Side-chain swaps in a minibinder against acyl-coenzyme A thioesterase 13

Target, acyl-coenzyme A thioesterase 13 from Panagrolaimomorpha: MASKLGNLAKNIASAKKFIADIPKMKDFNRVAGECRILSVEEGRVRVELDVNEDQVNSEGTLHGGCTSTLADVFTTVALIATPRGARGATVDLHVSCTAAAKLGETIVIDSTVVKTGRSMAFTRAEFYRKSDNKPVALCLHTKAFAPEKLE

Starting minibinder, 73 residues: SPTLPRADVRRIVEQAIDEKFGPGDLTADQRAGLFDFLVEMPVEMGFPNAPELRDLFKYLDGTTLMTLWRKSQ

Co-folded model of the target and the binder:
Amino acid sequence: MASKLGNLAKNIASAKKFIADIPKMKDFNRVAGECRILSVEEGRVRVELDVNEDQVNSEGTLHGGCTSTLADVFTTVALIATPRGARGATVDLHVSCTAAAKLGETIVIDSTVVKTGRSMAFTRAEFYRKSDNKPVALCLHTKAFAPEKLE
Amino acid sequence: SPTLPRADVRRIVEQAIDEKFGPGDLTADQRAGLFDFLVEMPVEMGFPNAPELRDLFKYLDGTTLMTLWRKSQ
């Protein structure tokens, strides 16, 4: 119990630090940009961001590829914020874009771990416009964990 | 490997609680229980130095600390 809660505490702290560090990153996660943390709990991460000019398509709305990247990042962060804390490797990432989000609009990304087993994690992200709570996207992300070494 | 002495853990935890909770946020019993939990958790984990323990608390807000404590009971 104590080591599991200790690991959870460390992993929640790591998830928050990861989100804060995104703008400084030199890898593809940098696309997520400046995000404001609404909450980080065991298996759930809620953030918000203002859609910026590097995130939009030619019509000035959130690019579907960026939506996919945001879903990947924040469902992975939700998985980090668990006692296990393992990121896993992507098996499937499914993104349904259901409404536009315009340049300058604030979106909320609510990411949750739906279920974990020994070898797999099933996660979900829901994207909403903050102004009217209109759904923007629904995302499912299935991840695989490396096998634990046996002795 | 050397770990942070319990006295140093206690001092850092006291400071973290003072930073995260204002007057009236905690009853005396809640404060005592939370303090004991927040001391024992890092002692059992074996933090090597004060900066690492302070870093942990930097990213854990009061609500998160209360939730972790609640889970421990």
């Amino acid at each position: 119990m104590a080591s599991k809660l200790g690991n959870l505490a460390k992993n929640i702290a790591s998830a928050k630090k990861f989100i804060a560090d995104i703008p400084k990153m030199k890898d593809f996660n940098r696309v997520a940009g400046e995000c404001r943390i609404l909450s980080v709990e065991e298996g759930r991460v809620r953030v918000e961001l203002d859609v910026n000019e590097d995130q939009v398509n030619s019509e000035g709305t959130l690019h579907g590829g960026c939506t996919s990247t945001l879903a990947d990042v924040f469902t992975t962060v939700a998985l980090i914020a668990t006692p296990r804390g393992a990121r896993g490797a992507t098996v499937d990432l499914h993104v349904s874009c259901t409404a536009a989000a315009k340049l300058g609009e604030t979106i909320v990304i609510d990411s949750t771990v739906v279920k974990t087993g020994r070898s797999m994690a099933f996660t979900r992200a829901e994207f909403y416009r903050k102004s009217d709570n209109k759904p923007v996207a629904l995302c499912l992300h299935t991840k695989a964990f490396a096998p634990e070494k046996l002795e | 490997s050397p770990t942070l002495p319990r006295a140093d853990v206690r001092r850092i935890v006291e400071q973290a609680i003072d930073e995260k909770f204002g007057p009236g946020d905690l009853t005396a019993d809640q404060r005592a229980g939370l303090f004991d939990f927040l001391v024992e958790m890092p002692v059992e984990m074996g933090f090597p130095n004060a900066p690492e323990l302070r870093d942990l608390f930097k990213y854990l807000d009061g609500t998160t600390l209360m939730t972790l404590w609640r889970k421990s009971q």

The site is mostly a helical stretch near the target's N-terminus. It offers nonpolar side chains (Leu5, Leu8, Ile12), small residues that allow a close approach (Gly6, Ala9, Ala13) and positive charges (Lys10, Lys16, Lys17), with Glu42 on a nearby loop. The binder meets it with helices 2, 3 and 4 and the loop joining the last two.

All structures and outcomes here are computed rather than measured, so read every binding effect as a prediction. Each step alters the current lead, the best design so far, and is compared with it.

1. Q: T67R replaces Thr67 in binder helix 4, which has no steady contact with the target. Is predicted binding up, down or flat? A: Down, so the starting design remains the current lead. Arg67 forms a salt bridge with target Glu41, an apparent gain that leaves the decline unexplained.

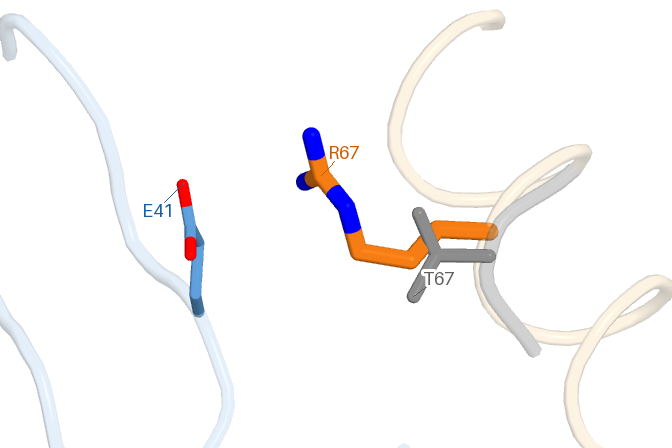
T67R beside target Glu41, with the old side chain gray, the new one orange and the target residue blue. Throughout, dashed lines are the polar contacts of just the one model drawn; a bond that most other predictions lack is treated as absent in the text.

2. Q: G24D changes a binder loop glycine with no lasting target contact. Would skipping this swap mean missing a better binder? A: No, predicted binding is about the same, and Gly24 stays. Asp24 does not engage the target either.

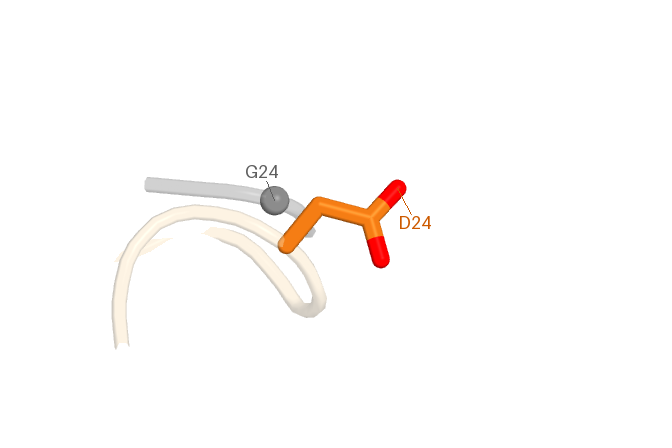
G24D, with no target residue near enough to draw.

3. Q: Leu56 in binder helix 3 rests against target Lys10. Does L56D reduce predicted affinity? A: Yes, sharply, and Leu56 stays. The variant cannot be placed reliably on the target. Although aspartate could pair with lysine, it probably puts a charge where nonpolar packing is needed.

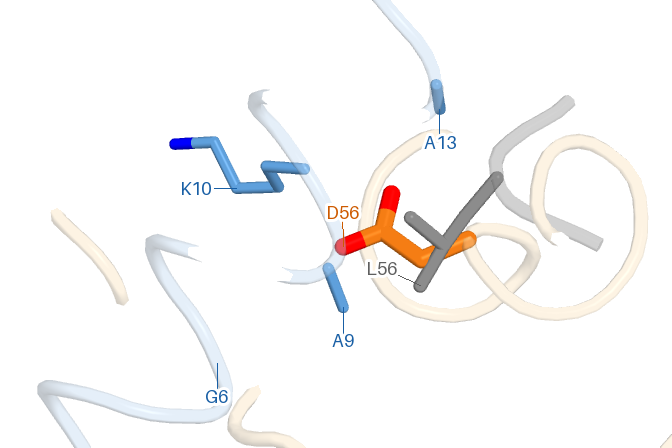
L56D overlaid on the earlier design's pose, with target Gly6, Ala9, Lys10 and Ala13.

4. Q: Met41 in binder helix 2 lies over target Gly6 and Ala9. Up, down or flat: modelled binding after M41Y? A: Down, so Met41 stays. Tyr41 touches Ala9 and hydrogen-bonds to the target backbone at Gly6 and Lys10, while binder Glu44 bonds to the backbone of target Ser3. However, binder Met45 and Lys71 lose target Lys10 and Leu8, respectively. The rigid ring may fit this surface less well than flexible methionine.

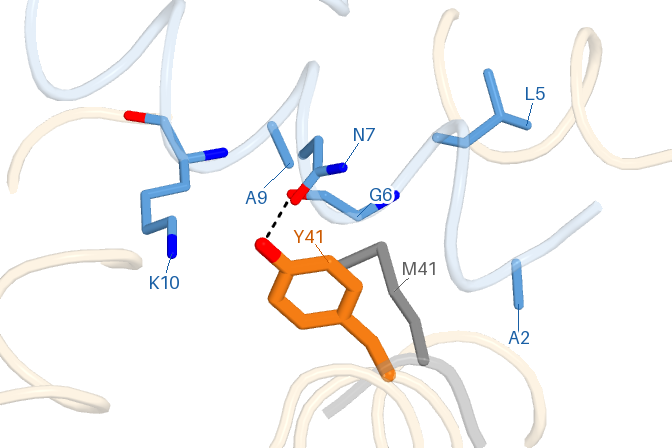
M41Y among target residues including Gly6, Ala9 and Lys10.

5. Q: Asp61, in the binder loop after helix 3, forms a salt bridge with target Lys16. Would dropping D61T mean missing a better binder? A: No, predicted binding falls steeply, so drop it. No dependable pose emerges, plausibly because neutral threonine cannot replace the charge pair.

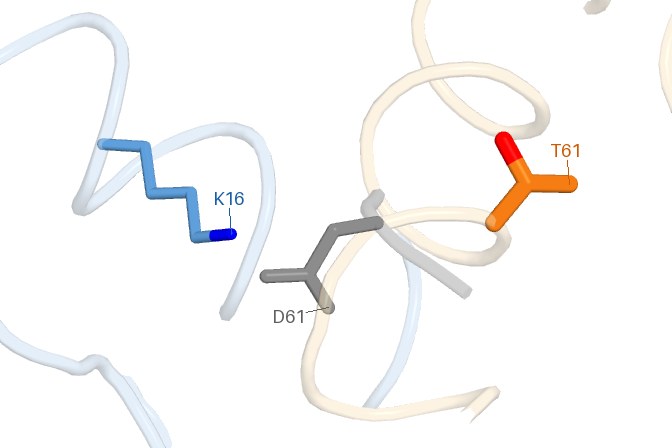
D61T overlaid on the earlier design's pose, with target Lys16.

6. Q: A7S/D55E changes Ala7 in binder helix 1 and Asp55 in helix 3, neither in steady contact with the target. Does it reduce predicted affinity? A: No, it raises it, and both swaps enter the current lead. Ser7 makes no lasting contact, while Glu55 just grazes target Lys17. The longer acid may reach that lysine better, but neither swap is tested alone, so neither earns the credit.

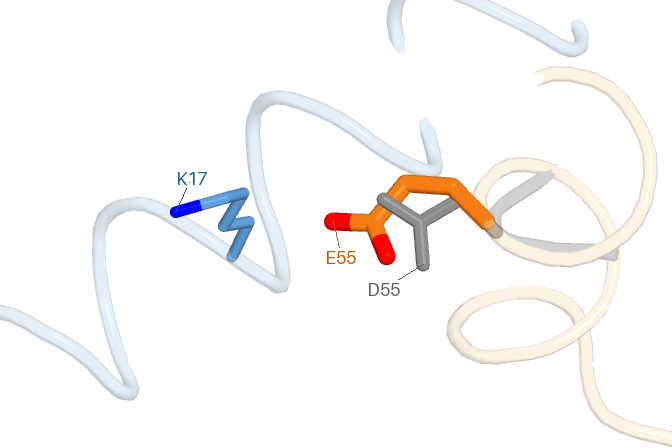
D55E beside target Lys17.

7. Q: Lys71 in binder helix 4 lies against target Leu5 and Leu8 and pairs with Glu42. Is predicted binding up, down or flat after K71T? A: Far down, so Lys71 stays. Thr71 retains only the Leu5 contact. Lysine seems to do two jobs, covering the leucines with its carbon chain and meeting the acid with its charged tip.

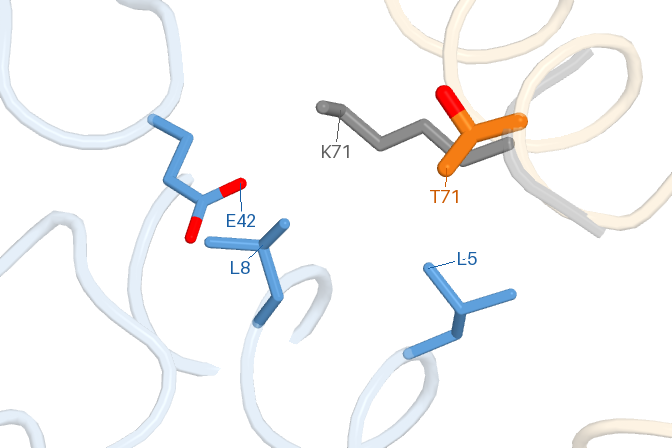
K71T with target Leu5, Leu8 and Glu42.

8. Q: L56Y replaces the binder's helix 3 leucine that touches target Lys10. Would leaving it out mean missing a better binder? A: No, it is predicted to bind far worse and is left out. The modelled pose is uncertain, but one possibility is that tyrosine is too bulky for the space leucine fills.

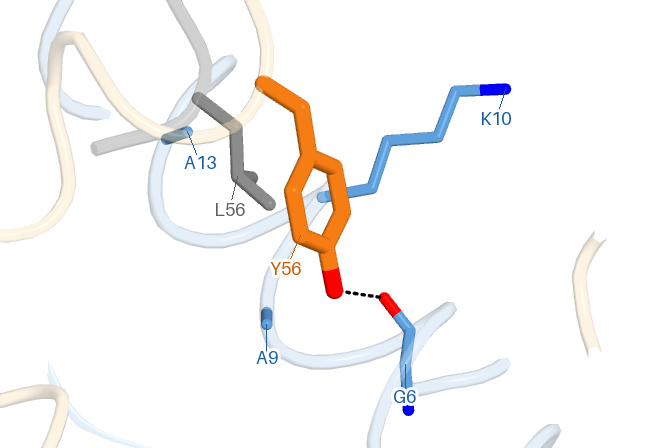
L56Y with target Gly6, Ala9, Lys10 and Ala13.

9. Q: Tyr59 in binder helix 3 contacts target Ala13, Lys16 and Lys17, and its backbone hydrogen-bonds to Lys16. Does Y59F reduce computed affinity? A: Yes, greatly, and Tyr59 stays. Phe59 preserves all those contacts, so they do not explain the loss. The missing hydroxyl may matter in the polar surroundings of the lysines.

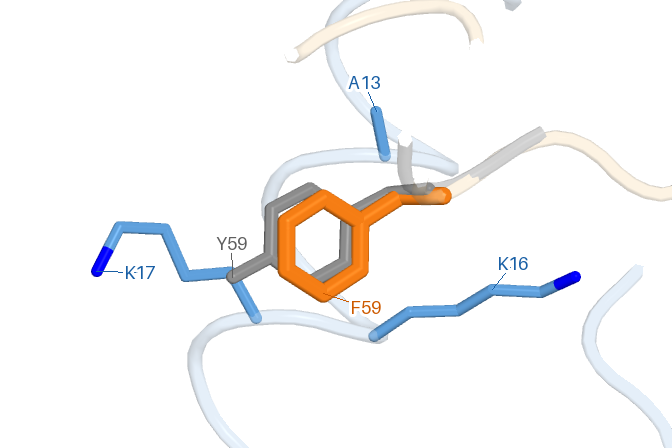
Y59F with target Ala13, Lys16 and Lys17.

10. Q: Thr64 in binder helix 4 sits against target Ile12. Up, down or flat: predicted binding after T64D? A: Up, and the swap joins the current lead. Asp64 trades the Ile12 contact for a salt bridge with target Lys16, and binder Leu56 loses touch with target Lys10. A second acid at Lys16, alongside binder Asp61, probably outweighs the lost packing.

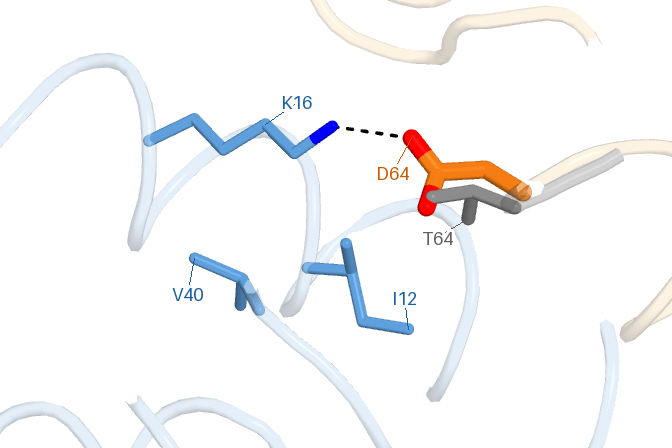
T64D with target Ile12, Lys16 and Val40.

11. Q: M41A shortens the binder's helix 2 methionine, which covers target Gly6 and Ala9. Would passing it over mean missing a better binder? A: No, predicted binding declines, and Met41 stays. Ala41 has no steady target contact, and binder Phe47 replaces Met45 against target Lys10. Together with M41Y, this suggests the position needs both reach and flexibility.

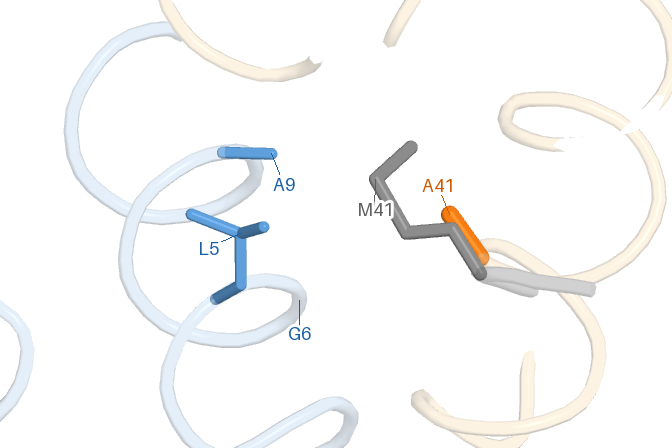
M41A with target Leu5, Gly6 and Ala9.

12. Q: In the current lead, Leu56 of helix 3 touches target Ala9. Does L56W reduce expected affinity? A: Yes, by a wide margin, so Leu56 stays. Trp56 keeps that contact and even hydrogen-bonds to the Ala9 backbone. Since aspartate and tyrosine also fare badly, leucine's size and nonpolar character may matter for the binder's own packing.

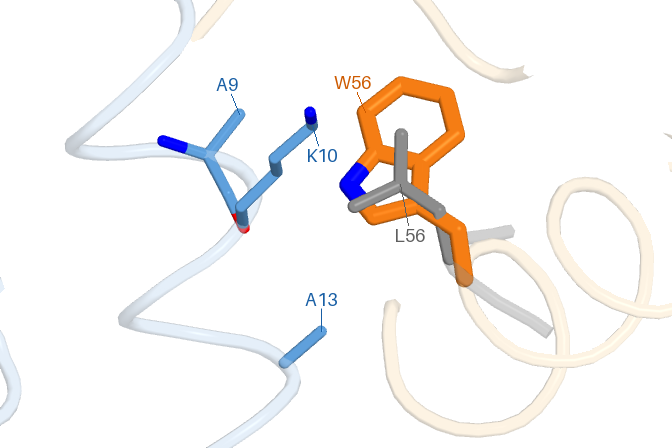
L56W with target Ala9, Lys10 and Ala13.

13. Q: Met45 in binder helix 2 leans on target Gly6 and Lys10. Is modelled binding up, down or flat after M45E? A: Flat, and the current lead keeps Met45. Glu45 forms a salt bridge with Lys10, which binder Leu56 also touches again. These gains may roughly offset the lost methionine packing.

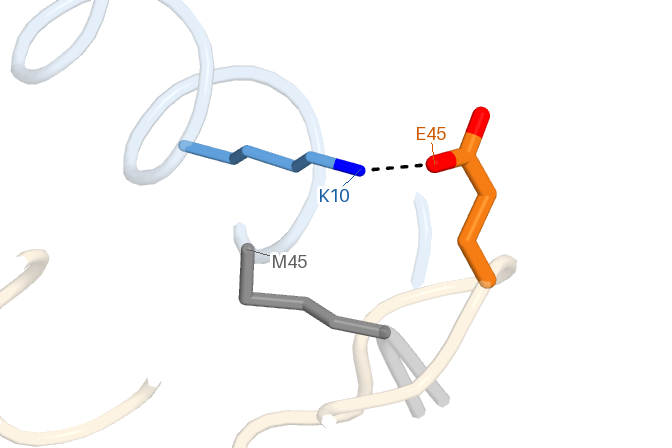
M45E beside target Lys10, with the old binder overlaid on the new pose.

14. Q: Glu55 in binder helix 3 now rests on target Lys17, and Asp64 in helix 4 pairs with target Lys16. Would discarding E55Q/D64G mean missing a better binder? A: No, predicted binding is far weaker, and both acids stay. The variant has no trustworthy pose. It loses two negative charges facing lysines, and glycine may loosen helix 4, but the two swaps' effects cannot be separated.

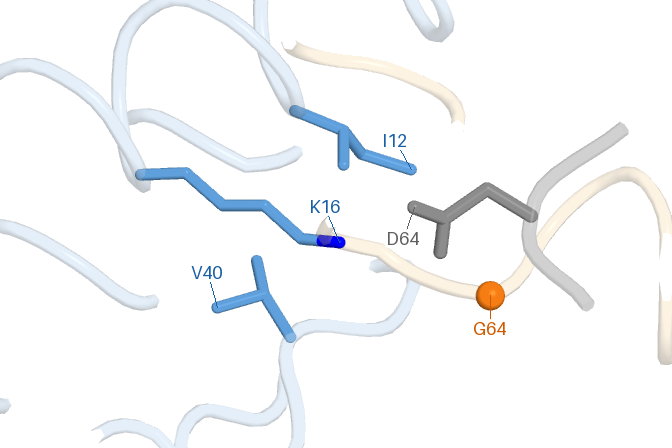
D64G overlaid on the earlier design's pose, with target Ile12, Lys16 and Val40.

15. Q: Leu60, in the binder loop after helix 3, nestles against target Ala9, Ile12 and Ala13. Does L60V reduce predicted affinity? A: Yes, so Leu60 stays. Val60 reaches only Ala13, suggesting that valine is too short to cover this nonpolar patch.

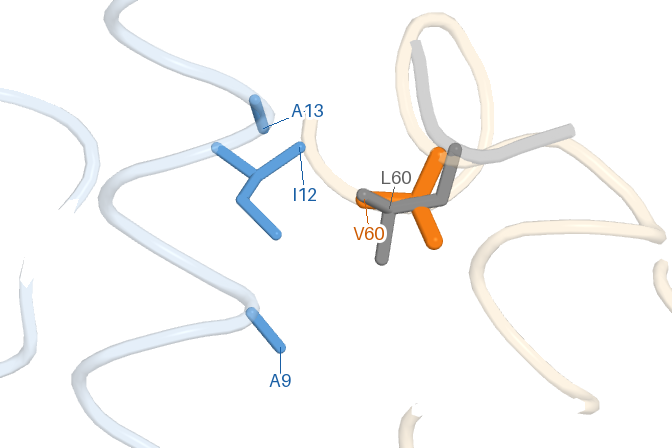
L60V with target Ala9, Ile12 and Ala13.

16. Q: Pro42 in binder helix 2 makes no lasting target contact. Up, down or flat: computed binding after P42V? A: Up, and the swap enters the current lead. Val42 has no steady contact either, while binder Met45 loses target Lys10 and binder Leu56 loses target Ala9. The contacts do not account for the gain. Replacing proline restores a backbone NH, which may steady the helix.

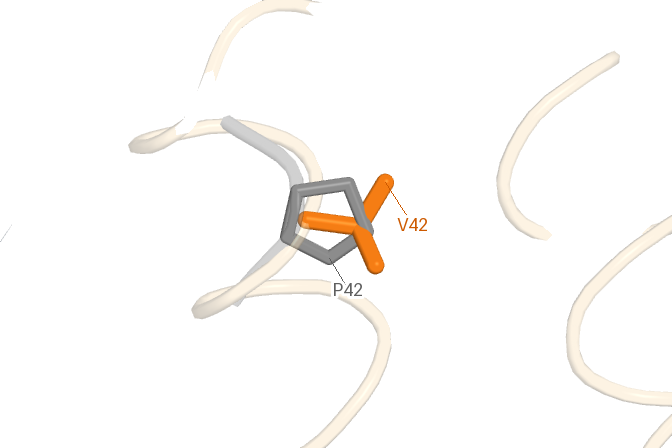
P42V, with no target residue near enough to draw.

17. Q: D61E lengthens the binder loop aspartate that pairs with target Lys16. Would omitting it mean missing a better binder? A: No, predicted binding drops heavily, and Asp61 stays. No reliable placement is found despite the unchanged charge. Taken with D61T, this suggests that both the charge and the short reach of aspartate matter.

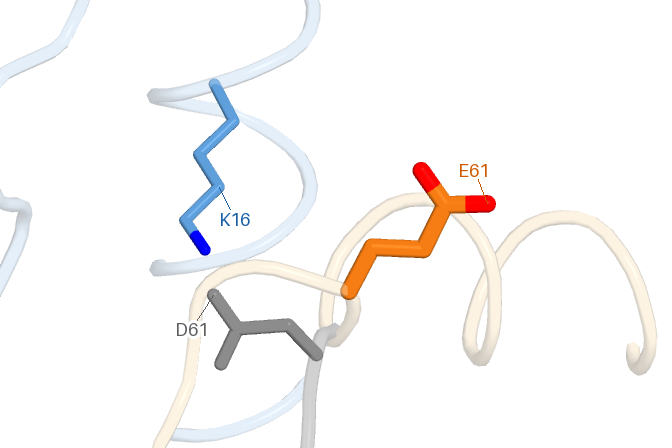
D61E overlaid on the earlier design's pose, with target Lys16.

The best design overall carries A7S/P42V/D55E/T64D. It is predicted to bind far better than the start, and its interface is modelled with confidence.

Final sequence: SPTLPRSDVRRIVEQAIDEKFGPGDLTADQRAGLFDFLVEMVVEMGFPNAPELRELFKYLDGTDLMTLWRKSQ

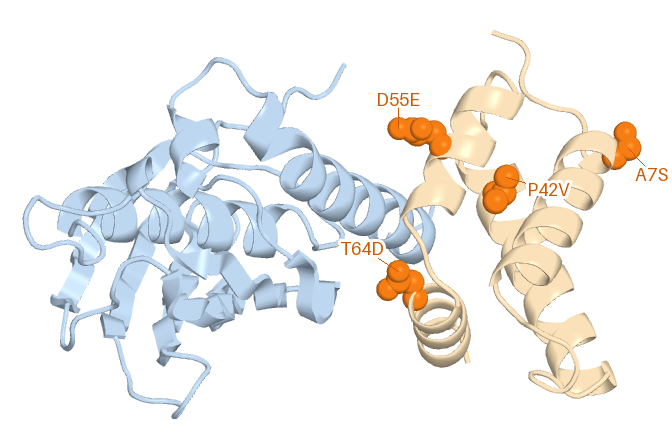
The final complex, with the target pale blue, the binder pale orange and the side chains changed by A7S/P42V/D55E/T64D as orange spheres.

What does this target want from a binder? The predictions favor well-fitted nonpolar side chains along its helical face: binder Phe37 on target Leu5, a long, flexible Met41 over Gly6 and Ala9, Leu60 on Ile12 and Ala13, and Leu68 on Leu8 and Ala9. Binder position 45 is more tolerant, accepting methionine or glutamate about equally.

Around that face, they favor complementary charges. Binder Asp61 and Asp64 share target Lys16, while binder Lys71 spans target Leu5 and Leu8 and pairs with Glu42. At binder position 59, beside target Ala13, Lys16 and Lys17, tyrosine is strongly preferred to phenylalanine. They also favor binder Val42 and Leu56, although neither steadily touches the target in the final model, and Ser7 with Glu55 as a pair.

The predictions argue against aspartate or large rings at binder position 56, tyrosine at 41, shorter side chains at 41, 60 or 71, and arginine at 67. They likewise disfavor removing the acids at 55 and 64 together, or replacing Asp61, even with glutamate.